Biochemist: This site on the bacterial small ribosomal subunit protein uS2 mixes greasy side chains with arginines and a glutamate. How does a small helical binder cover the first without leaving the charges stranded?

The target: MSNSPTNMPMRDLLQAGAHFGHQTRFWNPKMNQYIFGARNKIHIINLEHTVKAFNEALTYVNGLAAKNNKVLFVGTKRAASGVIREQALRAGQPYVDHRWLGGMLTNWKTLRQSINRLKELEKQAEDGTFAKLTKREALERTRAMEKLERSLGGIKNMGGLPDAIFVVDVDHEAIAIKEAKNLGIPVIGIVDTNSNPDNVDYIIPANDDAIRAVTLYVTRMADAIIAGKEYAKTQAGGAAEAPAAEDVQTEEAAAPEADSAE

The starting minibinder: GFDKLVEFLRKRGLSEETIEMLRELVSAFEKYLESEDPEEAEEKIEKYIKKIVELYDALEEALSEEEIFEFFRMYFRFLAGR

Modelled complex:
């Protein structure tokens, strides 16, 4: 089976039901260019646009990953949160899956203080500090740590602002998108027919409600990033080929296969 | 509409079995659109998805990727009343 990490087959989009938009009375007219029309008041999305848009977005994040750049995965809807967390972790990327807190990007300096507190609590939990506290004090710190982890766990190791964000359901995540645009951070977004494409740099017109569809989008985004990271790993090894005799003693045994099936 | 889809398939050597798959696909879509109960709609969409993938696979055995894109462009225009 031949799959390119930067190619979204139309078959997969059809299988996921990506072409079913929302009812026509709830549509955003700015999405008109991506719609074939309507049947029984439900818009039918032109997947030819979607395939092209997805391939551009996958190529873009693949290139970011090849430069060790970070893509923040954002999806806090119930249908998206699980797969966002799972796939971002698999791709080694930051994520927000619980709730977007206003200022997560635009007030990163202040947010970093909360991240530092989380890391401090984690250290105390591991180094025996909690055993020296009263039961009440230990419980309070455990609860504080759990609360911070829920909100910040996906970004605690991000280190700085991301180089792009990937958003499932642009209307649901409008605050995240506005913050990214204010900072000049590129936005890749799944935009359904009822959603506003403004401030989205890579508009992917597609269904944003079906779990099967969301799973497809997020998984393929992660795949493209993984392939980009594997390409960078291979090039770093190849860039050292002139001194290949000293081969890094790291386990350069087979870089994970970034071989795209073509 | 529908006659143009059938003509497209026949001109390219697709079987009458494939044309029947197209008829069943259109019927499944219409049943999905007529559903008013969320649970019934979910069942109908699953049947529709199975049929569109089956049709896609049958087309892939005989048609190029470009021809498959053209067919589905015609199909979705037909569904949308264009």
């Amino acid at each position: 089976m031949s799959n390119s990490p930067t190619n979204m087959p139309m078959r997969d989009l059809l299988q996921a039901g990506a072409h079913f938009g929302h009812q026509t009375r709830f549509w955003n007219p700015k999405m008109n260019q991506y719609i074939f029309g309507a049947r029984n008041k439900i818009h039918i999305i032109n997947l030819e646009h979607t395939v092209k848009a997805f391939n551009e977005a996958l190529t873009y994040v693949n290139g970011l990953a090849a430069k060790n750049n970070k893509v923040l995965f954002v999806g806090t809807k119930r249908a998206a949160s699980g797969v966002i967390r799972e796939q971002a972790l698999r791709a080694g990327q930051p994520y927000v899956d619980h709730r977007w807190l206003g200022g997560m990007l635009t007030n990163w300096k202040t947010l970093r203080q909360s991240i530092n507190r989380l890391k401090e609590l984690e250290k105390q939990a591991e180094d025996g500090t909690f055993a020296k506290l009263t039961k009440r004090e230990a419980l309070e710190r455990t609860r504080a740590m759990e609360k911070l982890e829920r909100s910040l766990g996906g970004i605690k190791n991000m280190g700085g602002l991301p180089d792009a964000i990937f958003v499932v359901d642009v209307d649901h995540e409008a605050i995240a998108i506005k913050e990214a645009k204010n900072l000049g951070i590129p936005v890749i977004g799944i935009v359904d027919t009822n959603s506003n494409p403004d401030n989205v740099d890579y508009i992917i017109p597609a269904n944003d409600d079906a779990i099967r569809a969301v799973t497809l989008y997020v998984t393929r985004m992660a795949d493209a990033i993984i392939a980009g990271k594997e390409y960078a790993k291979t090039q770093a090894g190849g860039a050292a080929e002139a001194p290949a005799a000293e081969d890094v003693q790291t386990e350069e045994a087979a870089a994970p296969e970034a071989d795209s099936a073509e | 509409g529908f006659d143009k889809l059938v003509e497209f398939l026949r001109k390219r050597g697709l079987s009458e079995e494939t044309i029947e798959m197209l008829r069943e696909l259109v019927s499944a879509f219409e049943k999905y659109l007529e559903s008013e109960d969320p649970e019934e709609a979910e069942e109908k969409i699953e049947k529709y998805i199975k049929k569109i993938v089956e049709l896609y696979d049958a087309l892939e055995e005989a048609l190029s990727e470009e021809e498959i894109f053209e067919f589905f462009r015609m199909y979705f225009r037909f569904l949308a009343g264009r």

Structural biologist: It lays three helices across the site. Helix 2 meets the target's Phe20 and Arg39, helix 3 runs past Arg11, Leu14 and Gln15, and helix 4 reaches Phe36, Ile44 and Glu48. Every structure and binding effect here is computed, not measured.

Biochemist: What does the first round, Y56R with L79F, do?

Structural biologist: It scores far below the start. The binder's Tyr56, in helix 3, had rested on the target's Arg11 and Leu14, while Leu79, in helix 4, touched Ile44 and made a backbone hydrogen bond to Arg39. The variant cannot be placed reliably. An arginine beside Arg11 might be repelled, but either substitution could be responsible.

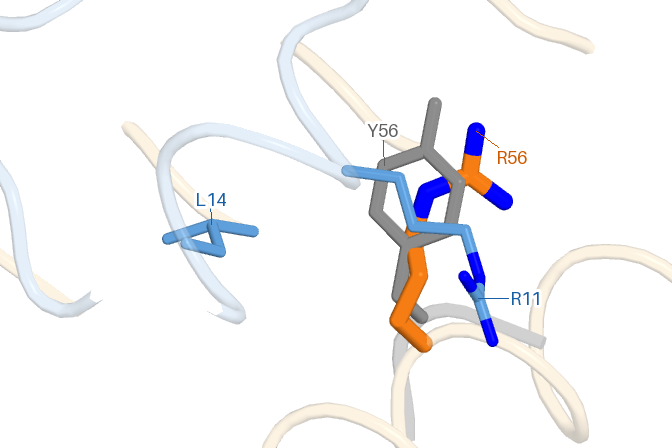
Y56R beside Arg11 and Leu14, with the old side chain gray, the new one orange and target residues blue. These views use one predicted model apiece and draw its polar contacts as dashes; a bond that most other predictions lack is treated as absent in the text.

Biochemist: And I52F with L79Y?

Structural biologist: Predicted affinity falls sharply, and no dependable pose emerges. The binder's Ile52, in helix 3, had sat against the target's Leu14. Both substitutions put rings where smaller aliphatic groups fitted, so crowding is plausible at either site.

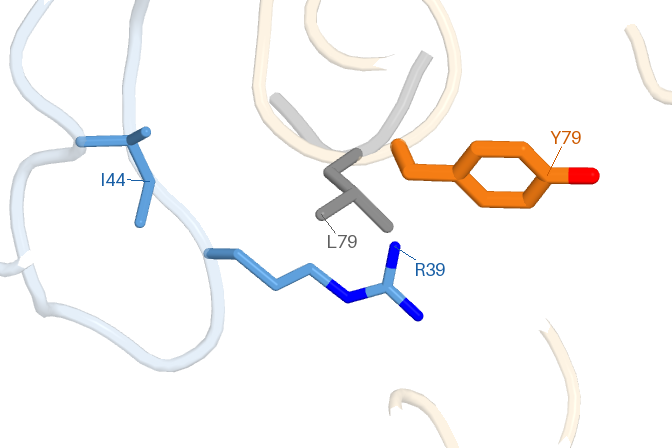
L79Y with the target's Arg39 and Ile44.

Biochemist: What about F76I with L79W?

Structural biologist: That pair is far less likely to bind, by the model, and its placement is uncertain. The binder's Phe76, in helix 4, had spanned the target's Leu14, His19, Phe36 and Ile44, a patch isoleucine may cover poorly. Aromatics at 79 have fared badly each time, though always alongside another substitution.

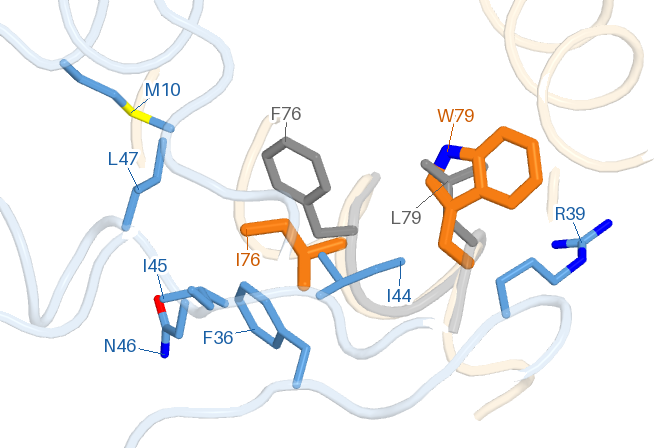
F76I and L79W, laid onto the earlier pose, near target residues including Phe36, Arg39 and Ile44.

Biochemist: How does F69D fare alone?

Structural biologist: It is far inferior by the score, so the start remains the working design. Phe69, in binder helix 4, had leaned on the target's Met10, Glu48 and Val51; aspartate leaves no trustworthy pose. I infer that a carboxylate is unwelcome between nonpolar groups and another acid.

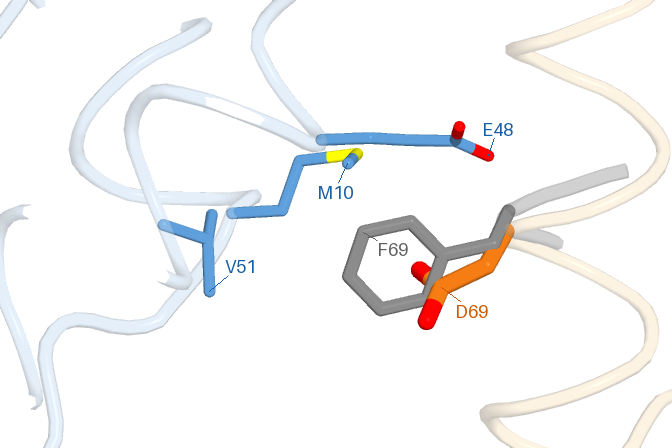
F69D with the target's Met10, Glu48 and Val51.

Biochemist: What happens with A41K?

Structural biologist: It is predicted to strengthen binding and enters the working design. Neither alanine nor lysine at this position in binder helix 3 keeps a steady contact with the target, so the contacts don't explain the gain. Lysine might favorably offset the helix's nearby glutamates, but that is conjecture.

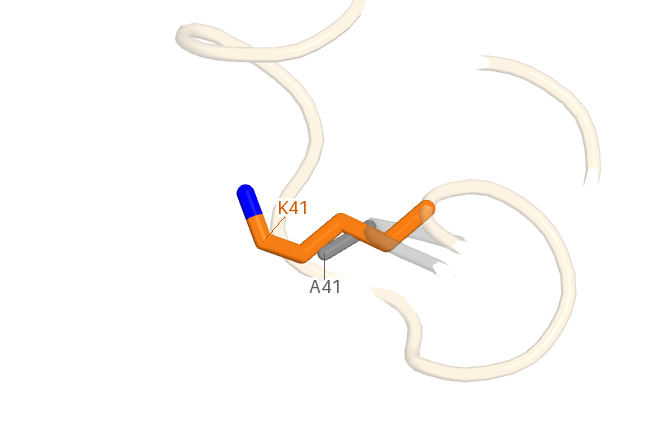
A41K, with no target residue close enough to be drawn.

Biochemist: Next, Y32Q with R82F?

Structural biologist: The pair scores below the working design. Tyr32, in binder helix 2, had lain against the target's Phe20, which glutamine only grazes, and the binder's Ile45 loses Phe20 too. At the binder's tail, Arg82 had hydrogen-bonded to the backbone of target Phe36, whereas phenylalanine finds no lasting partner. Either loss could matter.

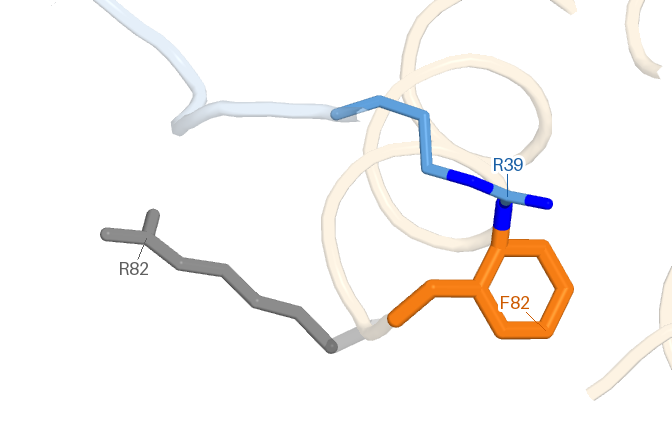
R82F near the target's Arg39, with the old binder laid onto the new pose.

Biochemist: And E30P with I49L?

Structural biologist: Predicted affinity rises, and both are carried forward. In binder helix 3, Ile49 touched only the target's Gln15, while leucine also reaches Gly17 and Arg212. In helix 2, Glu30 gives up a salt bridge with Arg39 for a proline that just brushes Arg39 and Asn40, and Ile45 slips off Phe20. Leucine's different branching may outweigh those losses, but nothing separates the two substitutions.

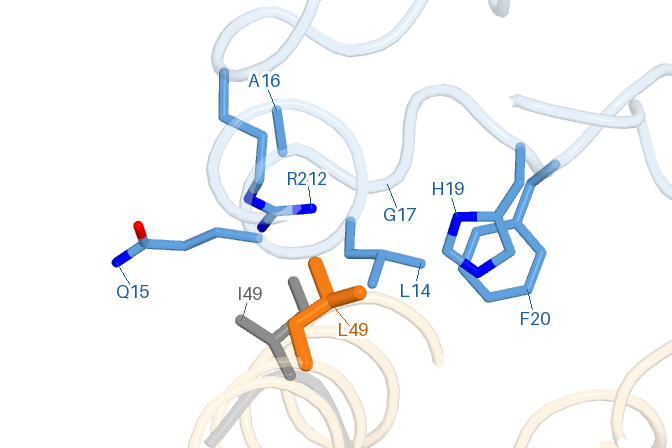
I49L among target residues including Gln15, Gly17 and Arg212.

Biochemist: What does Y56I do?

Structural biologist: It is predicted to weaken binding greatly, although isoleucine still touches the target's Arg11 and Leu14. Elsewhere, the binder's Phe72 leaves Met10, Phe29 gains Ile44, Glu60 pairs with Arg11, and Glu46 replaces Glu42 as Arg212's partner. Those exchanges don't obviously explain so large a drop. Perhaps tyrosine's flat ring fits against arginine and leucine in a way a branched chain cannot.

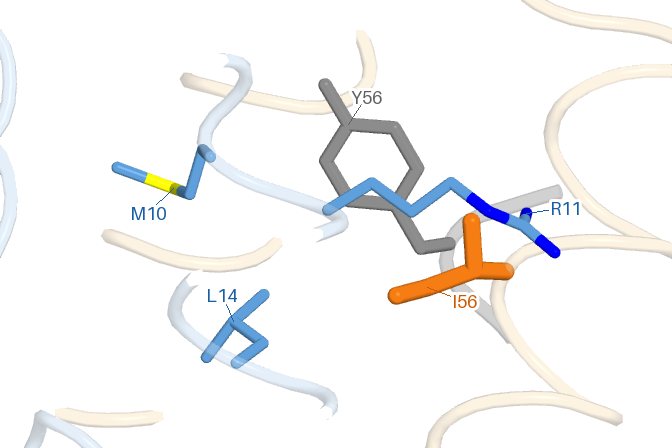
Y56I with the target's Met10, Arg11 and Leu14.

Biochemist: What about R82Q?

Structural biologist: It scores about level with the working design and is not kept. By now the binder's Arg82 only skims the target's Phe36 and Gly37, and glutamine restores a hydrogen bond to the Phe36 backbone. Such a bond at an exposed chain end probably adds little, since water competes for it.

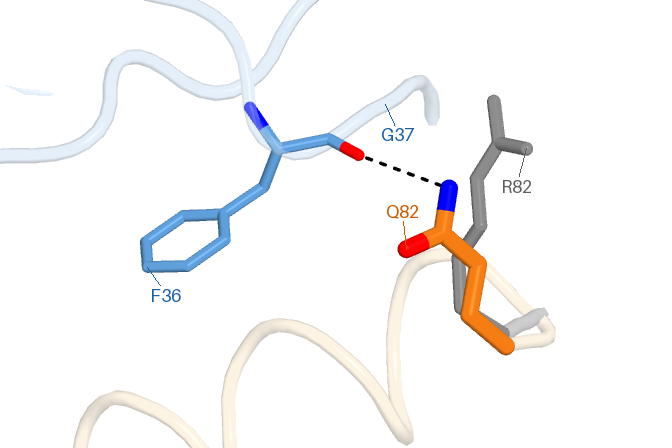
R82Q beside the target's Phe36 and Gly37.

Biochemist: And P30S with Y56S?

Structural biologist: The variant is much less likely to bind, by the model, and has no convincing pose. The binder's Pro30 had hardly engaged the target, whereas Tyr56 covered Arg11 and Leu14. Given the isoleucine result, I suspect the loss of the ring, though both changed together.

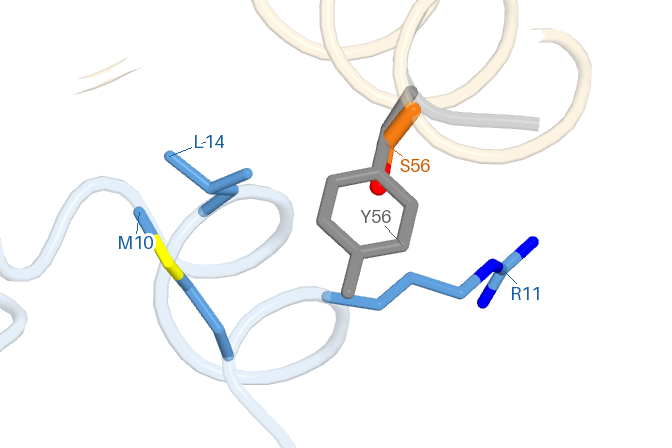
Y56S with the target's Met10, Arg11 and Leu14.

Biochemist: How does L49H with F76W compare?

Structural biologist: It scores far below the working design. The binder's His49 keeps the target's Gln15 and Gly17 and adds a hydrogen bond to the Gln15 backbone, but loses Arg212. Trp76 holds Phe36 and Ile44 while letting go of Leu14 and His19, and the binder's Arg73 gains packing against Glu48. The larger ring may not seat properly, or histidine may be too polar for its spot.

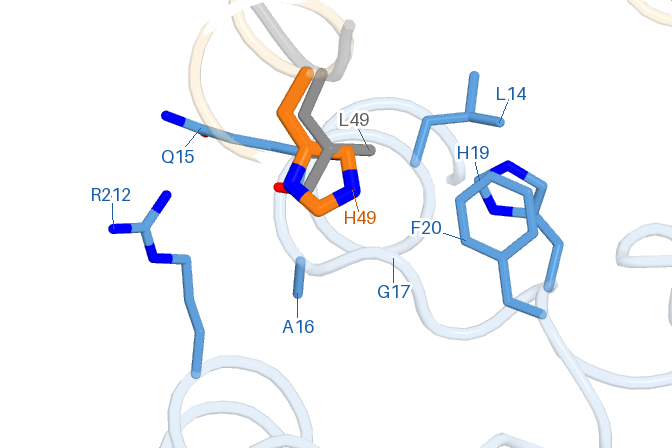
L49H among target residues including Gln15, Gly17 and Arg212.

Biochemist: What of P30F with F69V?

Structural biologist: That pair is superior by the score and joins the working design. The binder's Phe30 lies against the target's Arg39, which proline scarcely reached, and an aromatic face suits arginine's flat, charged end. Val69 keeps Glu48 but loses Met10, as does the binder's Phe72. The credit can't be divided, but position 69 evidently can do without a ring, which points to charge or polarity as aspartate's problem.

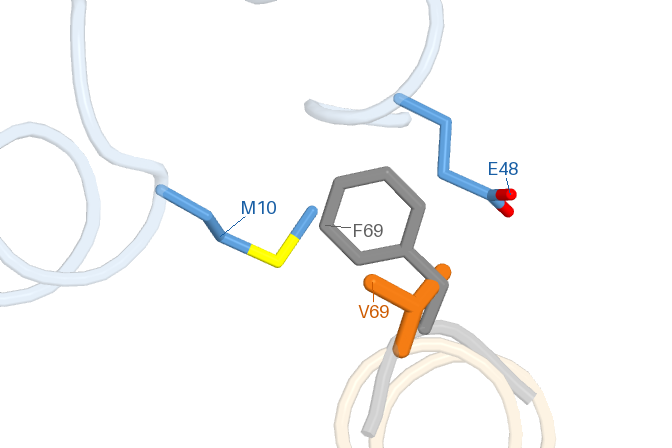
F69V with the target's Met10 and Glu48.

Biochemist: And D57R with F76L?

Structural biologist: Predicted affinity falls steeply. Asp57, in binder helix 3, had formed a salt bridge with the target's Arg11; arginine makes no stable contact, though the binder's Glu60 picks up Arg11. Leu76 keeps phenylalanine's partners and adds Leu47. Elsewhere, the binder's Phe29 gains Ile44 and Leu49 gains Ala16, while Val69 loses Glu48. The charge reversal is a natural suspect, but leucine may also fill the patch less well.

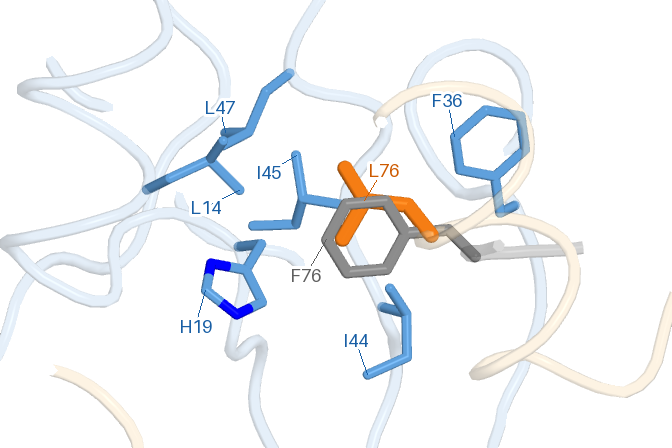
F76L among target residues including Leu14, His19, Phe36, Ile44 and Leu47.

Biochemist: What does L33K with V53L give?

Structural biologist: It is far inferior by the score. Leu33, in binder helix 2, had nestled against the target's Arg39 and Asn40; lysine merely grazes Lys41 and Ile42. The binder's Phe29 and Leu79 lose their holds on Arg39 as well. In helix 3, Leu53 adds Arg11 to valine's Gln15 contact, and the binder makes new contacts with Met10, Phe36 and Ile44. A positive charge may unsettle this basic stretch around Arg39, although Leu53 could contribute.

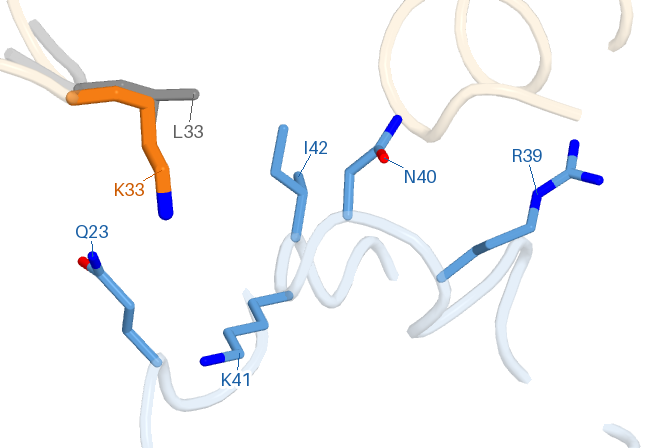
L33K near target residues including Arg39, Asn40, Lys41 and Ile42.

Biochemist: And Y56W with R73I?

Structural biologist: The pair is predicted to weaken binding. The binder's Trp56 keeps the target's Arg11 and Leu14 and adds Met10. In helix 4, Ile73 still touches Phe36 and Glu48 but cannot make arginine's salt bridge to that glutamate, and Val69 shifts from Glu48 to Met10. The lost ion pair may be the cost, or tryptophan may fit less well than tyrosine.

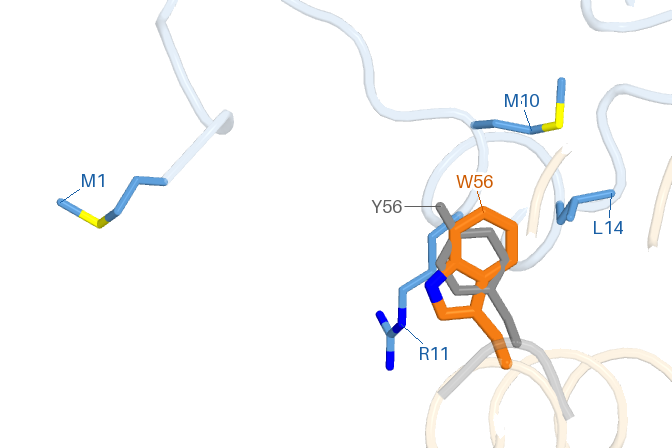
Y56W with target residues including Met10, Arg11 and Leu14.

Biochemist: Which design comes out best overall?

Structural biologist: The one carrying E30F, A41K, I49L and F69V. It scores far above the start, with a confidently predicted interface.

Its sequence: GFDKLVEFLRKRGLSEETIEMLRELVSAFFKYLESEDPEEKEEKIEKYLKKIVELYDALEEALSEEEIVEFFRMYFRFLAGR

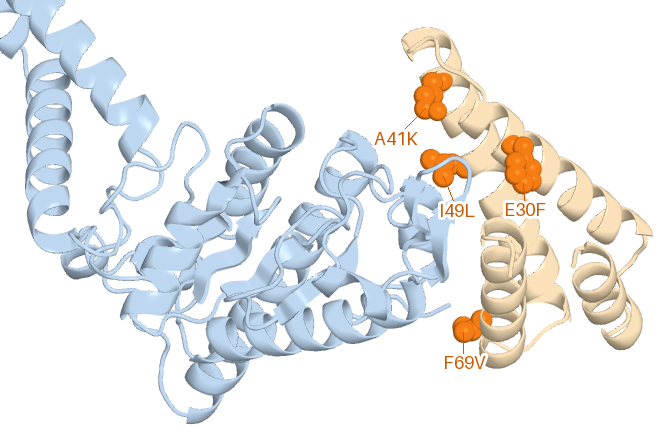
The final complex, with the target pale blue, the binder pale orange and side chains that differ from the start as orange spheres.

Biochemist: So what does this target want from a binder?

Structural biologist: The predictions favor a fitted nonpolar center with complementary charges around it. On the binder, that means tyrosine at 56 against the target's Arg11 and Leu14, phenylalanine at 76 across Leu14, His19, Phe36 and Ile44, and leucine at 49 by Gln15. The binder's Phe29, Phe30 and Leu33 surround Arg39, and Tyr32 helps cover Phe20. Acids face the target's Arg11 and Arg212, Arg73 faces Glu48, and lysine is favored at 41, away from the contacts.

The clearest things to avoid are aspartate at 69 and isoleucine at 56, each tested alone. Paired substitutions also warn, less firmly, against rings at 79, replacing Phe76, and positive charges at 33, 56 or 57. Extra contacts alone are no guarantee of higher predicted affinity.